Reading a nanobody interface on a small UPF0033 domain, one trial at a time

The chemical problem here is a mixed surface. Our target is a UPF0033 domain-containing protein from Oscillospiraceae, and the patch we want to cover puts greasy side chains right beside charged and polar ones. A binder must bury the first kind without leaving the second kind unpaired. Our binder is a nanobody, a single antibody domain that reaches out with three loops, CDR1, CDR2 and CDR3. Nothing here is measured: the structures are predicted by a model, and each effect comes from comparing the computed interfaces of variant and parent.

Target sequence: METIKVDARGLSCPQPVLLTMEALKQDAARYEILVDDHTAQQNVTRYLQKAGKTVTVSESGDSVTLSAE

Starting nanobody: QVQLQESGGGLVQAGGSLRLSCAVSGSISSILLVGWYRQAPGKQREFVASITSGGIIRYRDSVKGRFTISRDNAKNTVYLQMNSLKPEDTAVYYCNAQAADSYDIGDIEDYWGQGTQVTVSS

Predicted complex (target, then binder):
């Protein structure tokens, strides 16, 4: 089972969501999206939840990893 | 609202080159990302390349160095230059656009073309 990882840190709205949508077009067991601002976190989380995923948040320093299954 | 038409596919010998075109029409100003995907018989659809309106480009690892995505804004067309083609690249190639609804900010929709066949013979 594969995990698809997306590094969306430093990207301005709406690019983090665009890259997340791109990743979800490929079939994978798990997706990990790395963001570094609150707006990106909210927008990517909302998109993943709309796509039927359960989202788990993990914080490290200024970065947040959004894990979706 | 957004319409995509792929062209440029065909039959080519291994080691050869093709350039695919994705002509975009309709609500063009709402396009945020254009991507290429491919699907071979009996296989899952796989990502090939994408370019955002802001100029961020991504490639599938297996095509890096061989394929180049580009955009001509004057023609509203996105290209995929495919060099050093291998039989494993044989697939139907699809263009995808992610577009925002101009009346509903934050709603991003997918649009797909009909696909163009690429066949690479040995």
């Amino acid at each position: 089972m594969e995990t698809i990882k997306v590094d969306a840190r430093g990207l301005s709205c709406p690019q983090p969501v665009l890259l997340t949508m791109e990743a979800l077009k490929q079939d994978a067991a798990r997706y990990e999206i790395l963001v570094d601002d609150h707006t990106a976190q909210q927008n990517v989380t909302r998109y993943l939840q709309k796509a039927g995923k359960t989202v788990t948040v993990s914080e490290s320093g200024d970065s947040v990893t959004l894990s979706a299954e | 609202q957004v319409q995509l038409q792929e062209s440029g596919g065909g039959l080519v010998q291994a080691g050869g080159s093709l350039r695919l075109s994705c002509a975009v029409s309709g609500s063009i100003s709402s396009i945020l990302l254009v991507g290429w995907y491919r699907q071979a018989p009996g296989k899952q659809r796989e990502f090939v390349a994408s370019i955002t309106s802001g100029g961020i480009i991504r490639y599938r690892d297996s095509v890096k160095g061989r394929f180049t995505i580009s955009r001509d804004n004057a023609k509203n067309t996105v290209y995929l230059q495919m060099n050093s083609l291998k039989p494993e690249d044989t697939a139907v190639y699809y263009c995808n656009a992610q577009a925002a609804d101009s009346y509903d900010i934050g709603d991003i929709e997918d649009y797909w073309g009909q696909g163009t066949q690429v066949t690479v013979s040995s």

I number both chains sequentially from the first residue shown, so these are not standard antibody numbers. In the starting model, the binder's Leu32 and Leu33 in CDR1 rest on the target's Leu18. In CDR2, Ile56 covers the target's Leu11 and Gln15, while Arg58 lies on Leu19 and forms a salt bridge with Glu22. In CDR3, Gln98 hydrogen-bonds through its side chain to the backbone of Leu18, and Asp110 pairs with Lys25. This design is our first parent.

Trial 1 combines Leu32→Val, Ile56→Val and Arg58→Lys. The set appears detrimental to binding, by prediction, and the parent stays. In the parent, Leu32 touches the target's Leu18, Ile56 touches Leu11 and Gln15, and Arg58 pairs with Glu22. The model cannot place the variant with confidence, so we have no reliable new contacts to read. Lysine keeps the positive charge, but both valines are smaller than what they replace, and thinner greasy contact may be part of the cost. We can't divide the blame among the three.

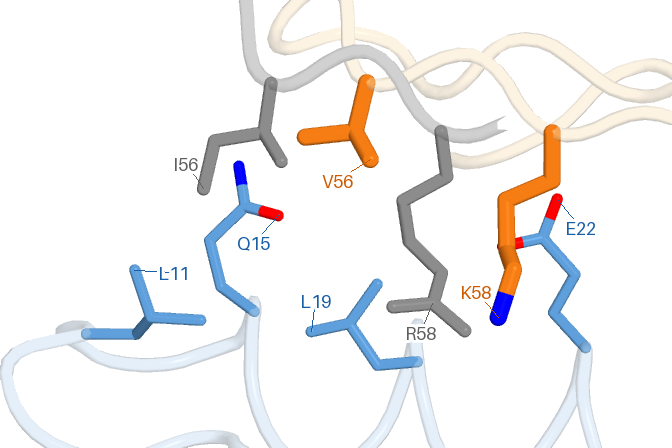
Close-up of Arg58→Lys and Ile56→Val near the target's Leu11, Gln15, Leu19 and Glu22, with the old side chains in gray, the new ones in orange and the target in blue. The close-ups each come from a single predicted structure, whose polar contacts are dashed; the discussion ignores those that don't recur across predictions.

Trial 2 is a single mutation in CDR2, Ile56→Arg. In comparison to the parent, the binder carrying Ile56→Arg shows a predicted loss of affinity for the target, so we keep the parent. Ile56 sits against the target's Leu11 and Gln15, and arginine brings a long, charged chain to that spot. The likely problem is charge placed against a greasy neighbor, though the variant's own pose is uncertain. Since nothing else changes, this loss belongs to position 56.

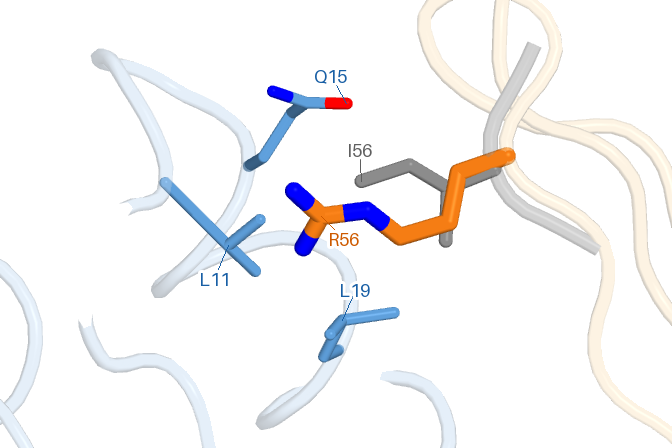
Close-up of Ile56→Arg, laid onto the earlier design's pose, with the target's Leu11, Gln15 and Leu19.

Trial 3 brings Leu32→Phe, Gly54→Ala, Ile56→Thr and Asp110→Ser. Flag on this set: possible affinity loss, as modelled, and the parent stands. Before the change, Leu32 covers the target's Leu18, Gly54 just grazes Gln15, Ile56 covers Leu11 and Gln15, and Asp110 holds its salt bridge to Lys25. Serine has no charge to offer that lysine, which probably hurts. The variant isn't placed reliably, and the four changes can't be separated.

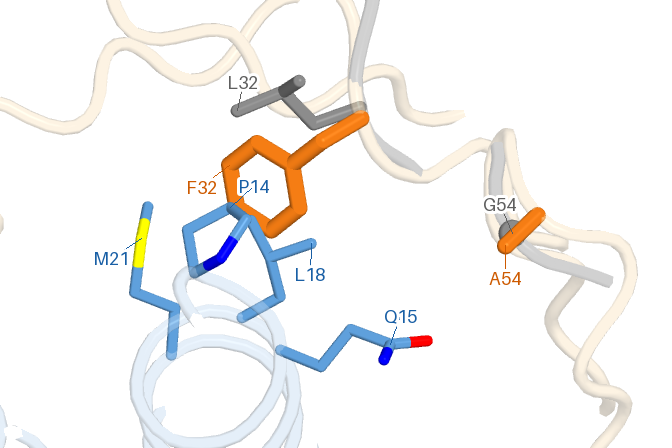
Close-up of Leu32→Phe and Gly54→Ala, laid onto the earlier design's pose, with the target's Pro14, Gln15, Leu18 and Met21.

Trial 4 moves to CDR3 with Tyr103→Pro. This mutation is predicted to be binding-neutral, and the parent is unchanged. Tyr103 makes no lasting contact with the target, and neither does the proline. A swap that sounds drastic on paper seems to matter little here, plausibly because the side chain isn't part of the interface.

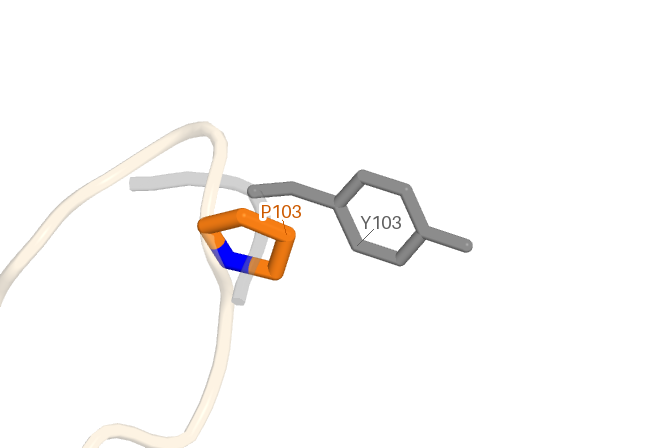
Close-up of Tyr103→Pro, with no target residue near enough to be drawn.

Trial 5 stays in CDR3 and combines Ala100→Arg, Ile105→Val and Gly106→Leu. Together they appear beneficial to binding in the model, and all three carry forward into a new parent. None of the old residues holds a steady contact. Now Val105 lies against the target's Cys13, Pro14 and Asn43, while Leu106 covers Arg46 and Tyr47 and its backbone hydrogen-bonds to Lys50. Arg100 only grazes Pro14. Glycine has no side chain to bury, so the new leucine is a reasonable suspect for the gain, but the trial doesn't isolate it.

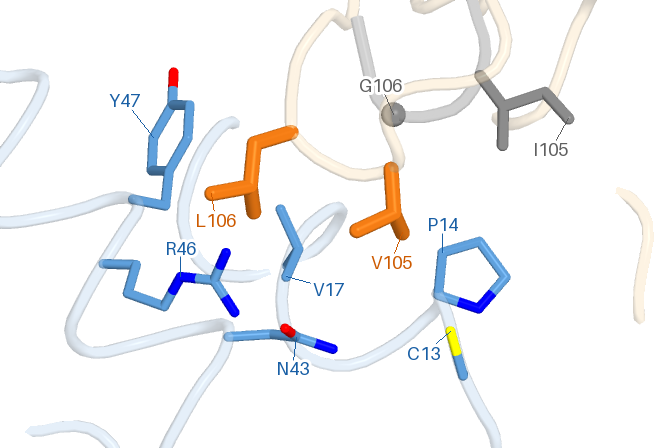
Close-up of Ile105→Val and Gly106→Leu, with the old binder laid onto the new pose, beside the target's Cys13, Pro14, Val17, Asn43, Arg46 and Tyr47.

Trial 6 tests Asn96→Lys, Arg100→Ala and Val105→Ile on that new parent. In comparison to the parent, the binder carrying this set shows a large predicted loss of affinity for the target, and nothing is kept. Asn96 rests on the target's Lys25, Arg100 is marginal at Pro14, and Val105 touches Cys13, Pro14 and Asn43. A lysine at 96 puts positive charge near the positive Lys25, and that repulsion is my best guess. The pose is lost to us, so it remains a guess.

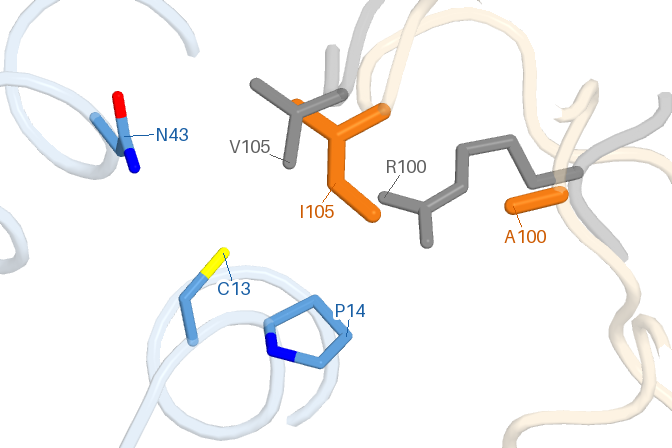
Close-up of Val105→Ile and Arg100→Ala, with the target's Cys13, Pro14 and Asn43.

Trial 7 spreads across all three loops: Leu33→Met, Ser53→Asp, Gly54→Val and Gln98→Leu. Flag on this set: possible affinity gain, by prediction, and all four mutations join the parent. Gln98 gives up its side-chain hydrogen bond to the backbone of the target's Leu18, and Leu98 lies on Leu18 and Met21 instead. Met33 keeps the Leu18 contact that Leu33 had. Asp53 and Val54 merely brush Gln15, while the unchanged Thr52 now packs there too. A greasy side chain probably suits the Leu18 and Met21 surface, but four changes share the credit.

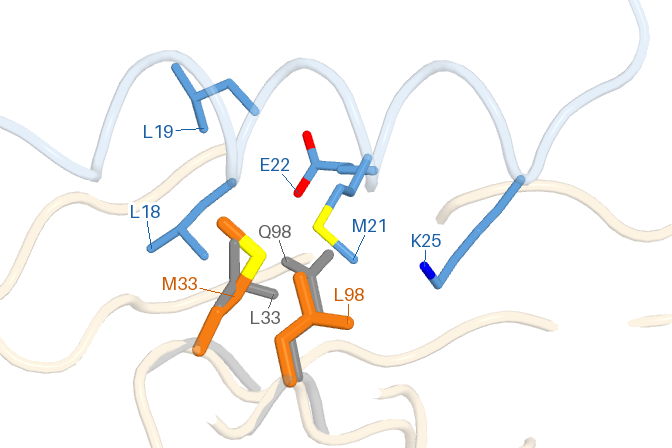
Close-up of Gln98→Leu and Leu33→Met, with the target's Leu18, Leu19, Met21, Glu22 and Lys25.

Trial 8 introduces Asp53→Arg, Ile56→Leu, Arg58→Leu and Leu106→Phe. The set is a large loss for binding, as predicted, so the parent holds. Asp53 contributes little, but Ile56 covers the target's Gln15, Arg58 pairs with Glu22, and Leu106 covers Arg46, Tyr47 and Lys50. Leucine at 58 cannot answer Glu22's negative charge, which likely contributes. The new arrangement can't be trusted in detail, and no single mutation can be charged with the loss.

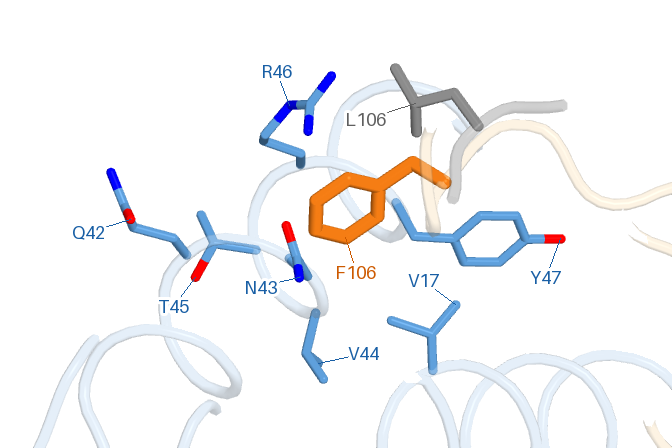
Close-up of Leu106→Phe, laid onto the earlier design's pose, with the target's Val17, Gln42, Asn43, Val44, Thr45, Arg46 and Tyr47.

Trial 9 is Ile28→Val in CDR1. It appears inconsequential for binding in the prediction, and we leave the parent alone. Neither side chain keeps a contact with the target. The swap is also mild, one greasy residue for a slightly smaller one, so a quiet result is unsurprising.

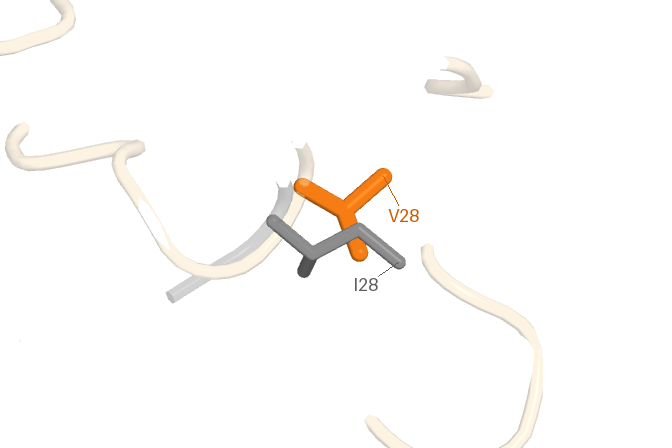
Close-up of Ile28→Val, with no target residue near enough to be drawn.

Trial 10 pairs two CDR2 mutations, Val54→Ile and Arg58→Gln, with Leu98→Ile in CDR3. In comparison to the parent, this binder shows a large computed loss of affinity for the target, and the parent remains. Val54 is a glancing contact at the target's Gln15, Arg58 bridges to Glu22, and Leu98 covers Leu18 and Met21. Glutamine is polar but uncharged, so the salt bridge cannot survive, and that may be a major cost. With no dependable pose, the share owed to Leu98→Ile stays open.

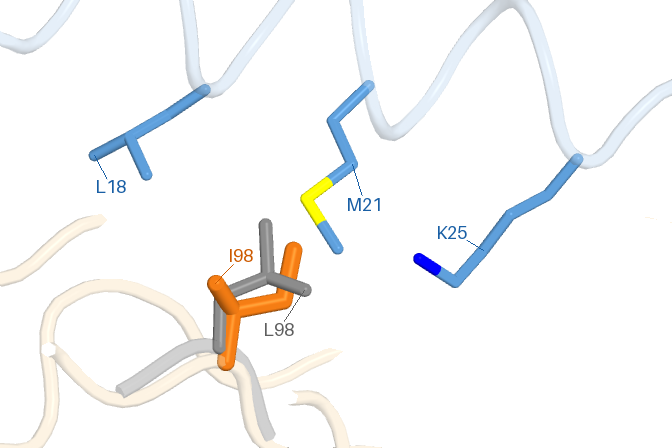
Close-up of Leu98→Ile, with the target's Leu18, Met21 and Lys25.

Trial 11 carries Ile56→Met, Arg100→Gly, Val105→Ile and Leu106→Pro. Flag on this set: possible no-op for affinity, by prediction, and the parent is retained. This time the contacts are readable. Met56 reaches the target's Leu11, Gln15 and Leu19, and Ile105 adds Tyr47 to the Val17 and Asn43 contacts of Val105. Against that, Pro106 loses everything Leu106 held at Arg46, Tyr47 and Lys50, Gly100 touches nothing, and Thr52 lets go of Gln15. Gains and losses may simply cancel.

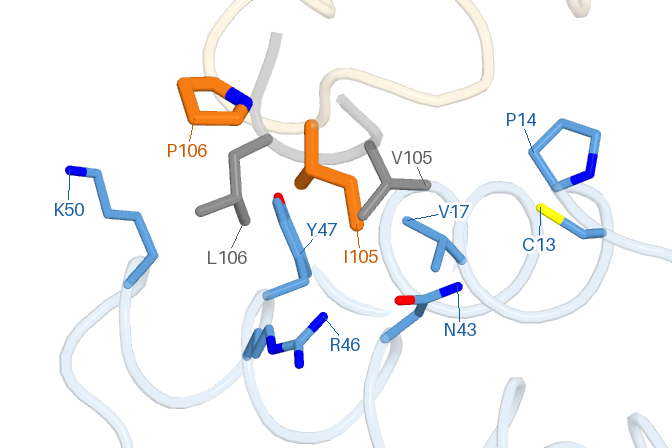
Close-up of Val105→Ile and Leu106→Pro, with the target's Cys13, Pro14, Val17, Asn43, Arg46, Tyr47 and Lys50.

Trial 12 is Ile31→Val, again in CDR1. The mutation is binding-neutral as modelled, and the parent doesn't change. Although Leu32 next door touches the target's Leu18, residue 31 has no steady contact before or after. Trimming it slightly therefore seems to cost nothing.

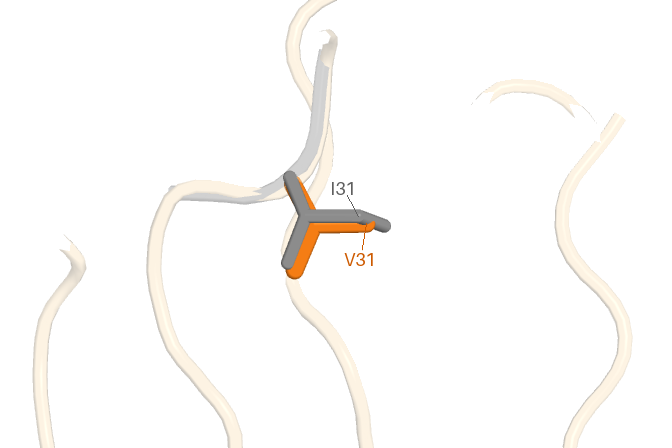
Close-up of Ile31→Val, with no target residue near enough to be drawn.

Trial 13 loads CDR3 with Leu98→Trp, Arg100→Ile, Leu106→Tyr and Asp110→Trp. Together they appear strongly detrimental to binding, by prediction, and none is kept. Leu98 covers the target's Leu18 and Met21, Leu106 covers Arg46, Tyr47 and Lys50, and Asp110 pairs with Lys25. Tryptophan at 110 removes the negative charge that Lys25 was paired with, a plausible source of trouble. The variant's placement is unreliable, and the mutations remain entangled.

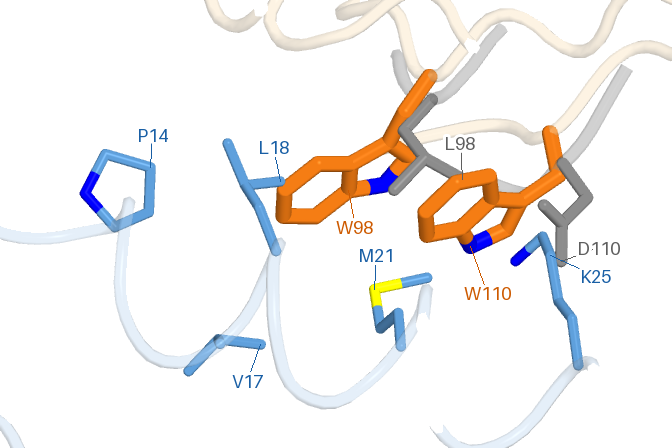
Close-up of Leu98→Trp and Asp110→Trp, laid onto the earlier design's pose, with the target's Pro14, Val17, Leu18, Met21 and Lys25.

Trial 14 combines Met33→Arg, Leu98→Trp and Leu106→Asn. In comparison to the parent, the binder carrying them shows a large predicted loss of affinity for the target, so the parent survives. Met33 and Leu98 both lie on the target's Leu18, and Leu106 covers the Arg46 and Tyr47 region. Arginine at 33 likely sets a charge against a greasy leucine. Again the model offers no firm pose, and the three effects can't be told apart.

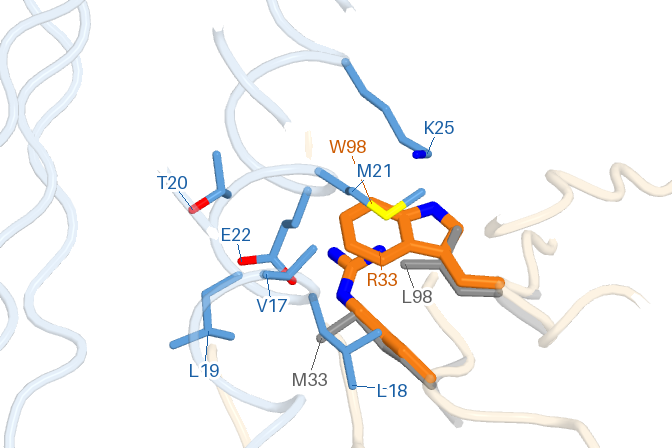
Close-up of Leu98→Trp and Met33→Arg, laid onto the earlier design's pose, with the target's Val17, Leu18, Leu19, Thr20, Met21, Glu22 and Lys25.

Trial 15 is Thr52→His, Leu98→Trp, Arg100→Val and Leu106→Glu. Flag on this set: possible affinity loss, and a large one in the prediction, so the parent stays. Here the model does show contacts, but the nanobody sits differently. Trp98 leaves the target's Leu18 and Met21 for Asn43, Arg46 and Tyr47. His52 hydrogen-bonds through its side chain to the backbone of Tyr47 and also touches Lys50 and Ala51. Val100 rests on Pro14, and Glu106 hardly meets Cys13 and Pro14. Tryptophan may be too large for leucine's old place, but the set doesn't prove it. What we do learn is that new contacts needn't mean a better interface.

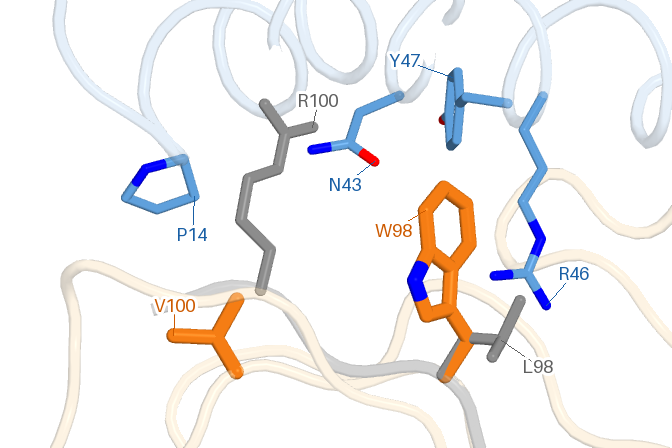
Close-up of Leu98→Trp and Arg100→Val, with the old binder laid onto the new pose, beside the target's Pro14, Asn43, Arg46 and Tyr47.

Trial 16 gathers Leu32→Pro, Met33→Leu, Ser50→Leu and Leu98→Phe. The set is a large loss for binding, as computed, and the parent is kept. Leu32, Met33 and Leu98 all meet the target's Leu18, and Ser50 hydrogen-bonds to Glu22. Leucine's side chain can't form that hydrogen bond, which probably matters beside a charged residue. The pose is too uncertain to say more, or to single out one mutation.

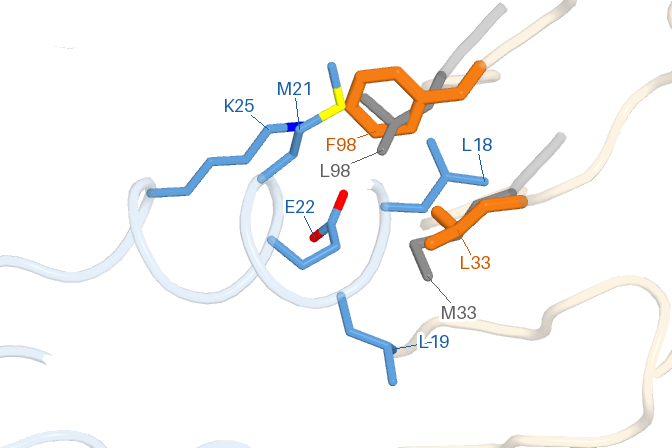
Close-up of Leu98→Phe and Met33→Leu, with the target's Leu18, Leu19, Met21, Glu22 and Lys25.

Trial 17 is one mutation in CDR3, Ser102→Gly. It appears beneficial to binding, by prediction, and it enters the parent. Residue 102 touches nothing on the target, before or after. Yet Val105 now also rests on the target's Pro14, and Leu106 on Val17. Glycine is the more flexible residue, so the loop may settle better, but the contacts alone don't establish that.

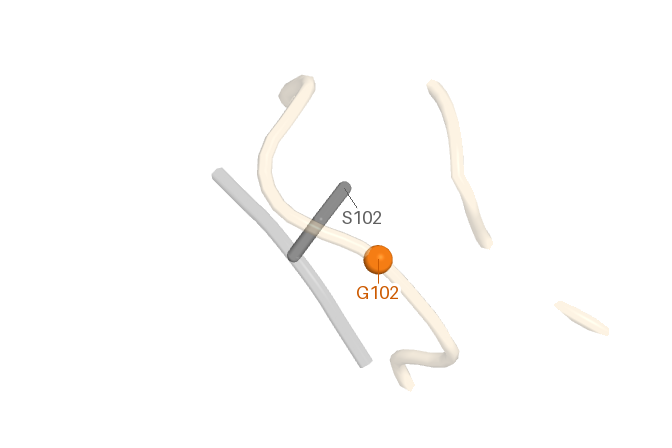
Close-up of Ser102→Gly, with no target residue near enough to be drawn.

That parent is the overall best, and it is predicted to be far better than the start. It carries Leu33→Met, Ser53→Asp, Gly54→Val, Gln98→Leu, Ala100→Arg, Ser102→Gly, Ile105→Val and Gly106→Leu.

Final design: QVQLQESGGGLVQAGGSLRLSCAVSGSISSILMVGWYRQAPGKQREFVASITDVGIIRYRDSVKGRFTISRDNAKNTVYLQMNSLKPEDTAVYYCNALARDGYDVLDIEDYWGQGTQVTVSS

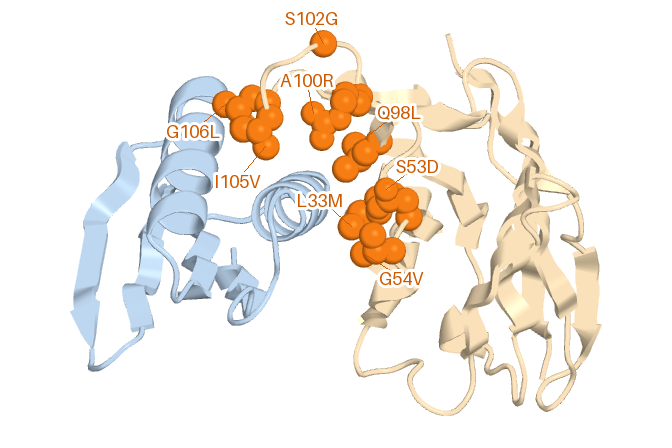
The whole final complex, with the target in pale blue, the binder in pale orange and the side chains that differ from the start as orange spheres.

So what does this target want from a binder? The predictions favor a greasy center over the target's Leu18 and Met21, supplied by the binder's Leu32, Met33 and Leu98. Valine, phenylalanine and proline at 32 all sit in losing sets, as do isoleucine, tryptophan and phenylalanine at 98, so leucine is the safer choice at both. At 56, keep a greasy residue: arginine loses on its own, while methionine is tolerated in a mixed set.

Around that center, match the charges. Arg58 faces the target's Glu22, and every set that replaces it loses, even the one with lysine. Asp110 faces Lys25, and both sets that remove it lose. Avoid adding positive charge at 96, and keep Ser50 for its hydrogen bond to Glu22, though each of those warnings rests on one mixed set.

At the far edge, Val105 and Leu106 extend the interface toward the target's Pro14, Val17, Arg46 and Tyr47. Leucine at 106 looks favorable, yet proline there sits in a neutral set, so it is helpful rather than proven essential. At 105, valine and isoleucine both remain plausible. Finally, look beyond direct contacts: positions 28, 31 and 103 seem indifferent to the changes tried, but glycine at 102 is predicted to help without touching the target at all.